The target is a pyrin domain-containing protein from Podarcis muralis.

Target sequence: MEKTIADCLMSTLENLWEDELKRFKLKLNEFPLREGYDNIPLGTLEKADAVDLSHHLLSFYLEDYAVQVTAEVLRAINCRNEAQRLLVLTGKE

Starting nanobody, numbered sequentially along its chain: QVQLVESGGRLVQTGGSLRLSCAASGDVFRIDAMGWFRQAPGKEREFVAAIEVADGSTYYADSVAGRFTISRDNAKNTVALQMNSLKPEDTAIYYCAALVDVRGEDFYLYWGQGTQVTVSS

Predicted structure:
């Protein structure tokens, strides 16, 4: 089945353990971003499941930057395998 | 270690079709995904398509979506790229790639030597 970037982001986040997802959200809230982009509010992130979070990432950062931010945050919380896989499958490595 | 060997690259006319193949050998049971990248002269290597081994999910670059189809034969550890409606801008060296799961480390991305595709006007 053909998958989109949104599908890839969603499955990547769904495969995180509960504590990893919590660390991801906290790191993402404070993550330094490129000029012109705002951090996602913590209140929004705290309530998001993996589906919601993938949509927020795409909405705030658009496709290419959403993948980059996701991969960088994953590395920052020691989820390096998940970051590498995301970059390869989305063509952003 | 994984070794990848591409085949099928040749000269074809605009609007034509071509099928590339890639055979994997070595630690093939650790392959998580396989795919194709391409590099045109003077340009950076770009993603073309990928397929996940576990469930057969496919991914395509926007520039090839609807024209190219990636498929995999799990029994033979081969991946193919069917390229239809070829354009001169598809001219490139096409590289097979495999993402290999190495426990306790990052995934490693292995590359073939490439096969030349040339699309004439």
């Amino acid at each position: 089945m053909e998958k989109t970037i949104a599908d890839c982001l969603m499955s990547t986040l769904e495969n995180l353990w509960e504590d990893e997802l919590k660390r991801f959200k906290l790191k993402l809230n404070e993550f330094p971003l490129r000029e012109g982009y705002d951090n996602i509010p913590l209140g929004t992130l705290e309530k998001a499941d993996a589906v919601d979070l993938s949509h927020h990432l795409l909405s705030f950062y658009l496709e290419d930057y959403a993948v980059q931010v996701t991969a960088e945050v994953l590395r920052a919380i020691n989820c390096r395998n998940e970051a590498q896989r995301l970059l390869v499958l989305t063509g952003k490595e | 270690q994984v070794q990848l060997v591409e085949s099928g690259g040749r000269l074809v006319q605009t609007g034509g079709s071509l099928r590339l193949s890639c055979a994997a050998s070595g630690d093939v049971f650790r392959i998580d995904a396989m795919g194709w990248f391409r590099q045109a002269p003077g340009k950076e290597r770009e993603f073309v398509a990928a397929i996940e081994v576990a469930d057969g999910s496919t991914y395509y670059a926007d520039s090839v979506a609807g024209r190219f189809t990636i498929s995999r034969d799990n029994a033979k550890n081969t991946v193919a790229l069917q390229m239809n409606s070829l354009k001169p801008e598809d001219t490139a060296i096409y590289y097979c790639a495999a993402l290999v799961d190495v426990r306790g480390e990052d995934f490693y991305l292995y590359w073939g030597q490439g096969t030349q595709v040339t699309v004439s006007s």

All structures and binding effects described here are computed predictions, which only experiments could confirm.

Round 1 changes G to W at position 56, in the binder's CDR2, and predicted binding is weaker. The glycine only grazes the target's M1, and tryptophan does no more despite its large ring. The change probably gives up the backbone freedom of glycine for nothing in return, and the starting design remains the running best.

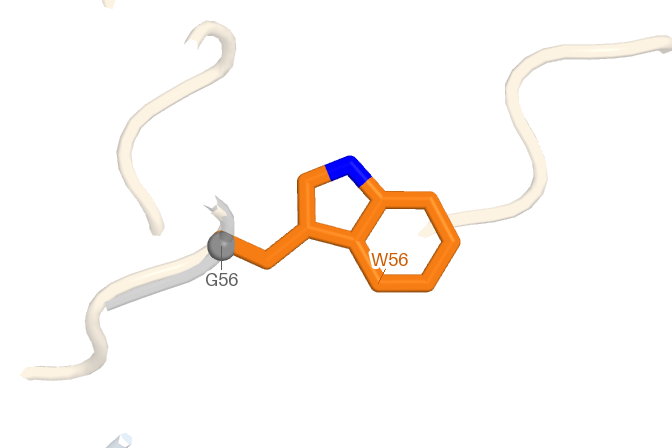
G to W at position 56, with the old side chain gray and the new one orange; target residues, blue in the close-ups, are too distant to appear here. Only one of the repeated predictions is pictured each time, with dashes for its possible hydrogen bonds; only those that persist from model to model count as bonds in the text.

Round 2 changes D to K at position 106, in CDR3, and the modelled interface deteriorates sharply. The aspartate rests against the target's R80, forms a salt bridge with it and makes a backbone hydrogen bond to target N81. The lysine variant cannot be placed reliably, but setting a positive charge beside an arginine plausibly turns attraction into repulsion.

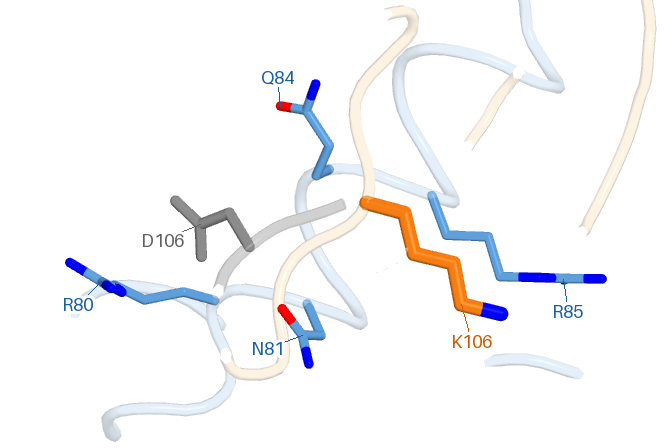
D to K at position 106, with target residues R80, N81, Q84 and R85.

Round 3 combines L to Y at position 99 with L to I at position 109, both in CDR3, and is predicted to diminish binding greatly. The leucines lie against a target helix, L99 at R85 and L109 at V88. No dependable binding geometry emerges for the variant. Either the bulkier ring or the shifted branch could spoil the fit, and their effects cannot be separated.

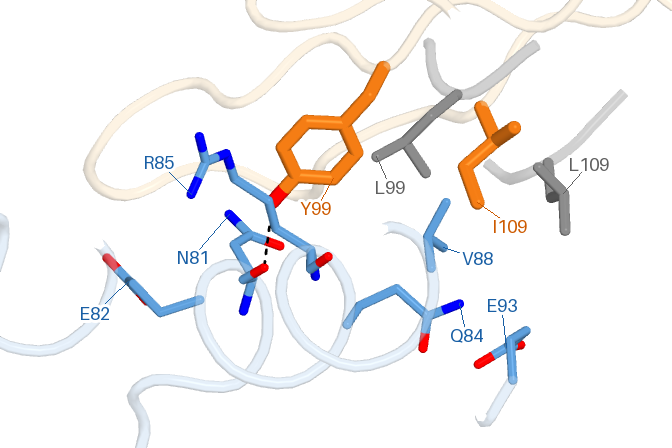
L to Y at position 99 and L to I at position 109, with target residues including R85 and V88.

Round 4 changes Y to E at position 59, in CDR2, and F to N at position 107, in CDR3. The variant is expected to be a much weaker binder. Y59 covers the target's K3, C8 and L89, while F107 leans on its N81 and R85. The new contacts are uncertain, though trading both rings for smaller polar groups presumably strips away useful nonpolar surface.

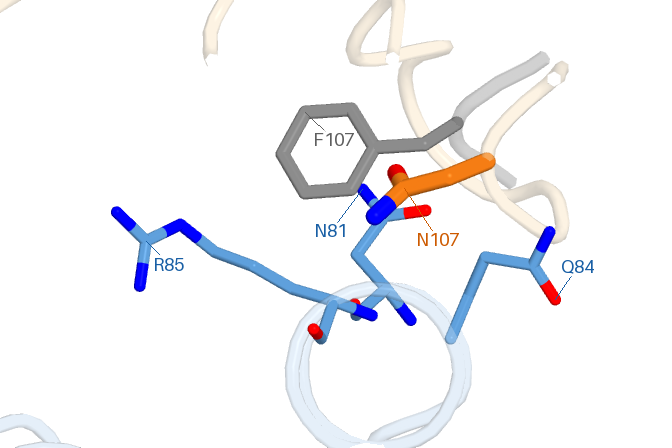
F to N at position 107, with target residues N81, Q84 and R85.

Round 5 changes F to L at position 107 alone, and the modelled interface improves. Like phenylalanine, leucine sits against the target's N81 and R85 and holds a backbone hydrogen bond to N81. Since the partners are the same, they do not explain the gain; a smaller, more pliable hydrophobic group may simply settle better on the helix. The design with L107 becomes the running best.

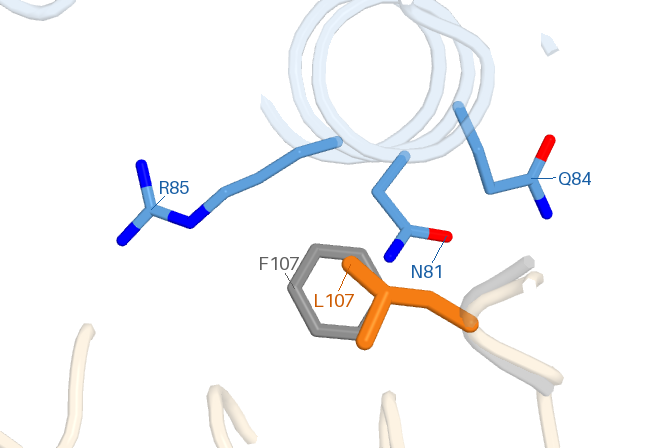
F to L at position 107, beside the target's N81, Q84 and R85.

Round 6, L to I at position 107, is predicted to diminish binding. Isoleucine keeps the contacts of leucine and also reaches target Q84. Elsewhere, however, the binder's D32 stops pressing against target R85, and its L99 loses target V88. Branching next to the backbone may nudge the binder enough to loosen this packing, so L107 stays.

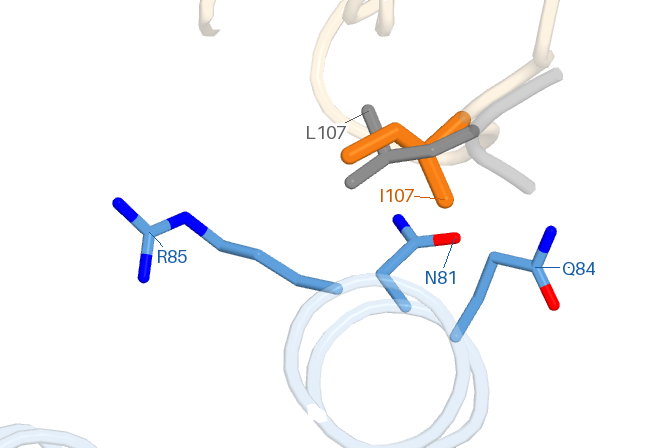
L to I at position 107, with target residues N81, Q84 and R85.

Round 7 pairs A to F at position 33, in CDR1, with D to Q at position 55, in CDR2, and predicted binding is far weaker. A33 has only marginal contact with the target's L89, as D55 has with its K3. The variant finds no trustworthy placement. Crowding by the ring and loss of a negative charge near the lysine are both possible causes.

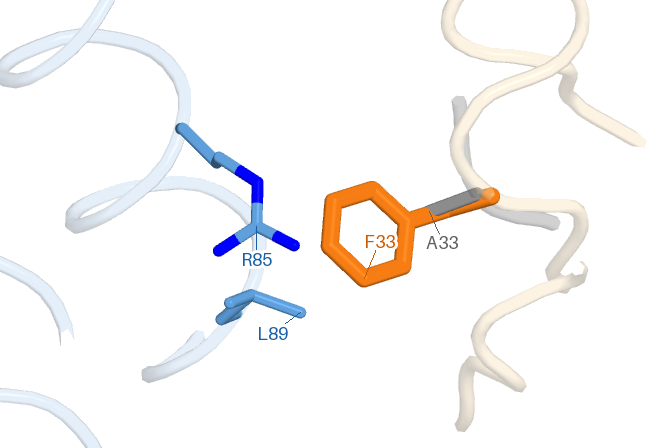
A to F at position 33, with target residues R85 and L89.

Round 8 changes A to V at position 50, in CDR2, and the modelled interface deteriorates markedly. Alanine just brushes the target's L89, whereas valine makes full contact with it. That looks like a gain, so the contacts alone do not account for the result. One reading is that the space admits only a small side chain, and valine acts as a wedge.

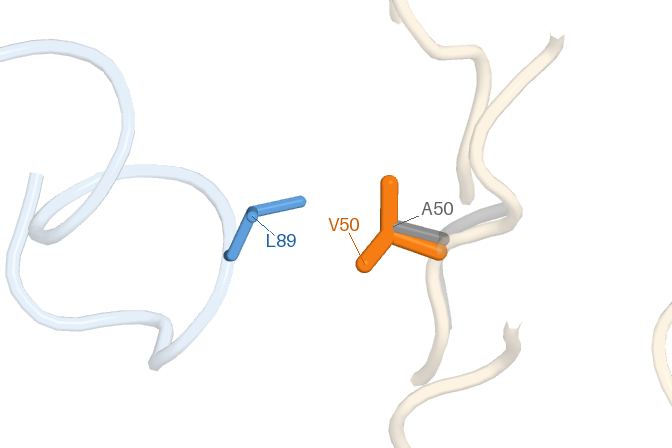
A to V at position 50, beside the target's L89.

Round 9 changes T to A at position 58, in CDR2, and L back to F at position 107, giving what is expected to be a weaker binder. Alanine preserves the main-chain hydrogen bonds to target M1 and K3, and binder G56 gains one to M1. Phenylalanine adds packing and a backbone hydrogen bond with target Q84. Round 5 suggests that the returning ring carries a cost, while the share of A58 is unknown.

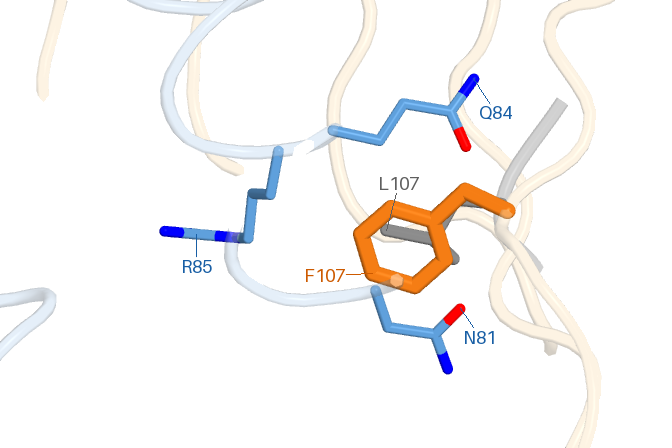
L to F at position 107, with target residues N81, Q84 and R85.

Round 10 joins S to I at position 57, in CDR2, with L to E at position 99, and is predicted to diminish binding severely. In the running best, S57 touches and hydrogen bonds to the target's K3, and L99 spans its R85 and V88. The variant's arrangement is unresolved. Isoleucine has no hydroxyl to offer, and glutamate may suit the surface of a valine poorly even with an arginine nearby.

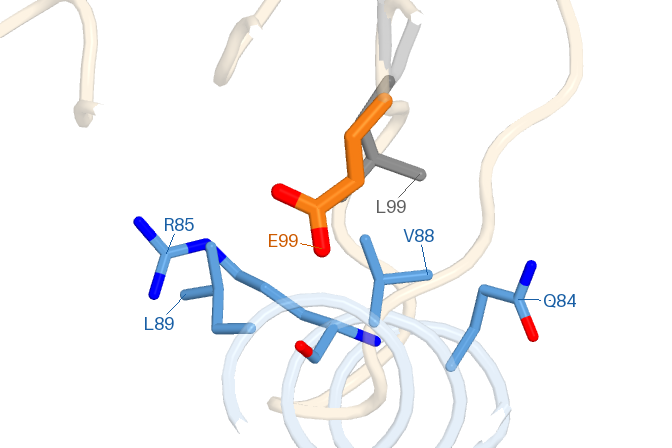
L to E at position 99, with target residues Q84, R85, V88 and L89.

Round 11 changes Y to F at position 59, and predicted binding is weaker. Both rings nestle against the target's K3, C8 and L89, so no lost contact explains the difference. The tyrosine hydroxyl may suit the partly polar surroundings of the lysine, although no specific hydrogen bond is evident.

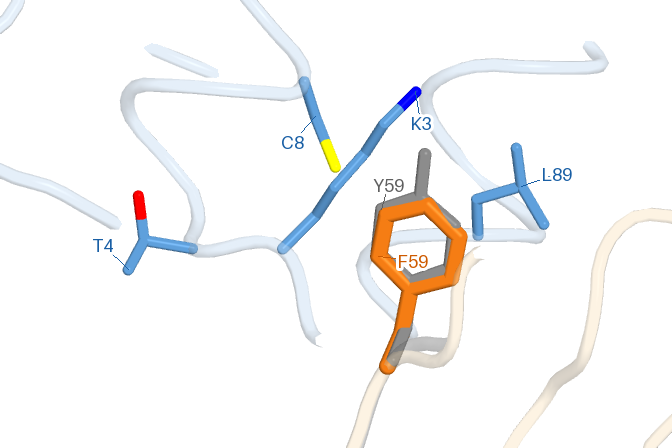
Y to F at position 59, among the target's K3, T4, C8 and L89.

Round 12, S to M at position 57, is expected to give a far weaker binder. Serine lies against target K3 and hydrogen bonds to it, whereas the methionine variant cannot be positioned with confidence. This change, made alone, suggests that a larger nonpolar group is unwelcome beside the lysine, which would also fit round 10.

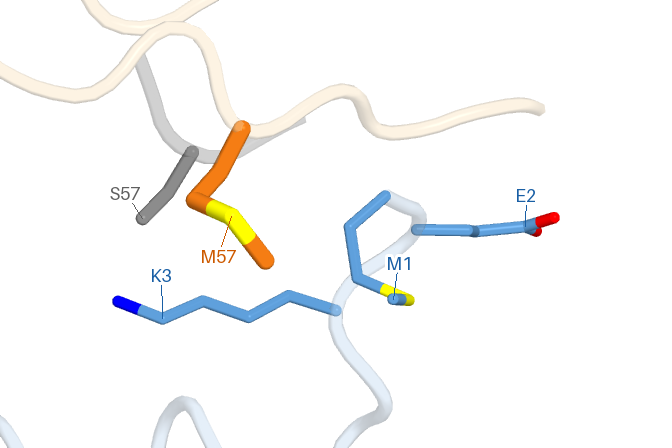
S to M at position 57, with target residues M1, E2 and K3.

Round 13 changes L to P at position 99, and the modelled interface deteriorates greatly. The leucine that bridged target R85 and V88 is gone, and no reliable complex remains to inspect. Proline has less reach, restricts the backbone and lacks an amide hydrogen, so it may also distort the base of CDR3.

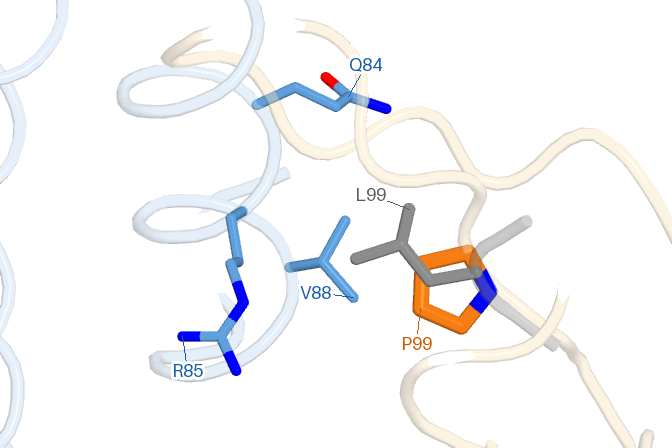
L to P at position 99, with target residues Q84, R85 and V88.

Round 14, D to F at position 101 in CDR3, is predicted to boost binding. Aspartate has no lasting contact with the target, but phenylalanine lies across its N81, E82 and R85. The benefit may come from covering more of the helix, from removing a negative charge near E82, or from both.

The binder also adjusts elsewhere. Its G56, T58 and R103 gain hydrogen bonds to the target backbone at M1, E2 and N15, respectively. Meanwhile its S57 loses the hydrogen bond to target K3, and its D32 and L109 give up packing against target R85 and V88. F101 joins L107 in the running best.

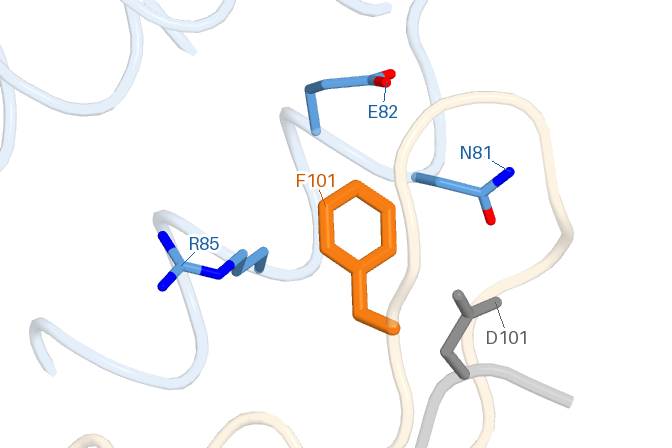
D to F at position 101, with target residues N81, E82 and R85.

Round 15 changes E to D at position 52, in CDR2, and predicted binding is weaker. Glutamate forms salt bridges with both K3 and R85 of the target and rests on its L89; aspartate retains only the bridge to R85. Binder D55 also loses a salt bridge to K3, and the recently gained hydrogen bonds of G56 and T58 disappear. With the charge unchanged, shorter reach is the likely cause.

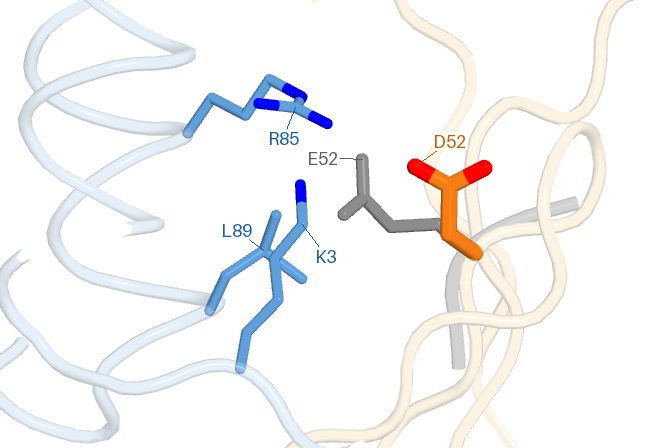
E to D at position 52, with target residues K3, R85 and L89.

Round 16 changes V to T at position 28, in CDR1, and V to W at position 53, in CDR2, and the modelled interface improves. Neither position engages the target consistently, before or after. Elsewhere, binder D32 settles back against target R85, binder L99 reaches target Q84, and framework R45 forms a salt bridge with target E93. The same links from binder D55, G56 and T58 vanish as in round 15.

The effect appears indirect, perhaps acting through loop shape, and cannot be assigned to either change alone. Both pass into the running best.

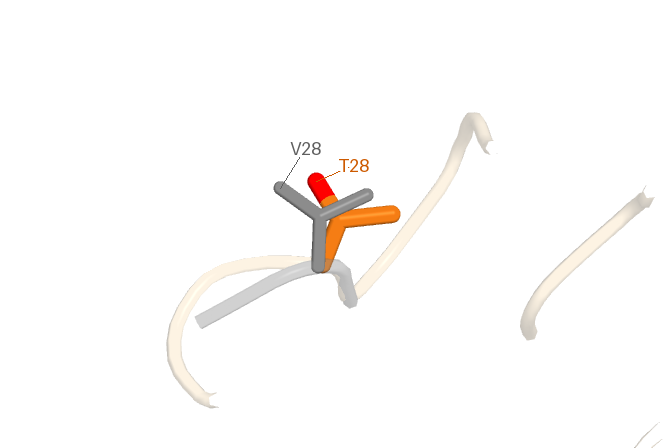
V to T at position 28, with no target residue near enough to be drawn.

Round 17 changes S to D at position 57, and predicted binding is about the same. Serine by now merely rests against target K3. Aspartate keeps that contact, adding a salt bridge to K3 and a hydrogen bond to the backbone of target M1, while binder F37 replaces L109 against target E93. The cost of drawing a charge out of water may cancel the new bonds, and the running best keeps S57.

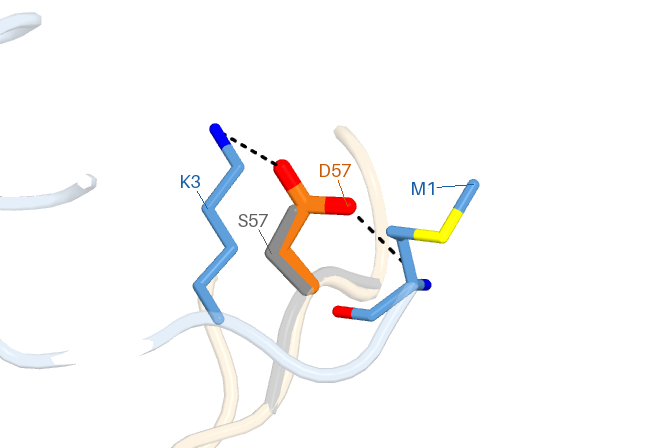
S to D at position 57, beside the target's M1 and K3.

Round 18 changes T to V at position 58 and leaves predicted binding essentially level. The hydrogen bonds to target M1 and K3 survive, as befits bonds made between backbones. Valine adds contact with target E2, but the salt bridge from binder R45 to target E93 is lost. These shifts may offset each other, and T58 is retained.

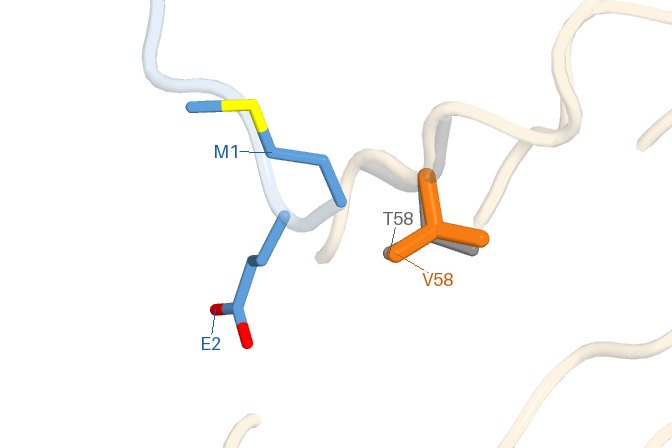
T to V at position 58, beside the target's M1 and E2.

The best design overall comes from round 16. It carries V to T at position 28, V to W at position 53, D to F at position 101 and F to L at position 107. Its interface is modelled with confidence, and it is expected to be a much stronger binder than the starting nanobody.

Final sequence: QVQLVESGGRLVQTGGSLRLSCAASGDTFRIDAMGWFRQAPGKEREFVAAIEWADGSTYYADSVAGRFTISRDNAKNTVALQMNSLKPEDTAIYYCAALVFVRGEDLYLYWGQGTQVTVSS

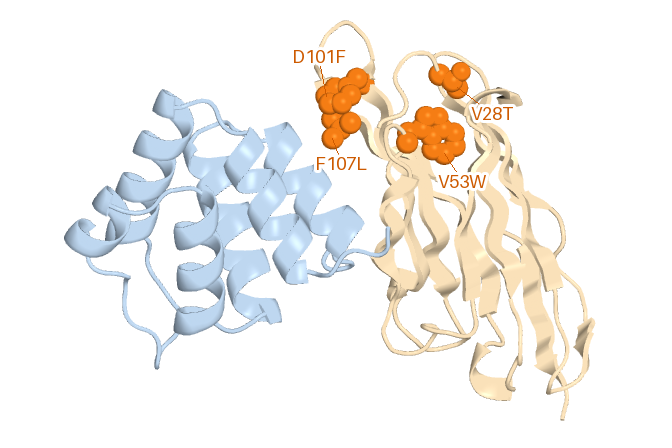
The whole final complex, with the target pale blue, the binder pale orange and the side chains that differ from the start as orange spheres.

The predictions favor a binder that holds both the target's N-terminal segment and its helix from N81 to L89. In CDR2, this calls for a glutamate at position 52, long enough to pair with both target K3 and R85, and a tyrosine at 59 over target K3, C8 and L89. Position 58 works through its backbone and accepts threonine or valine, while position 57 suits a small polar residue, serine or aspartate. Binder D32 and R45 supply further salt bridges, to target R85 and E93.

Along the helix, the favored design has leucines at 99, 107 and 109, with leucine preferred to phenylalanine or isoleucine at 107. The backbones of binder residues 105 and 107 hydrogen bond to target N81. Phenylalanine is preferred to aspartate at 101, and aspartate to lysine at 106, although neither position is among the steady contacts of the final model. T28 and W53 are supported only as a pair.

The predictions argue against enlarging the binder's A50 to valine, shortening E52, removing the hydroxyl of Y59, or placing methionine at 57 or proline at 99. Added contacts alone are a poor guide here: the modelled interface does best when a side chain matches its site in length, shape and charge.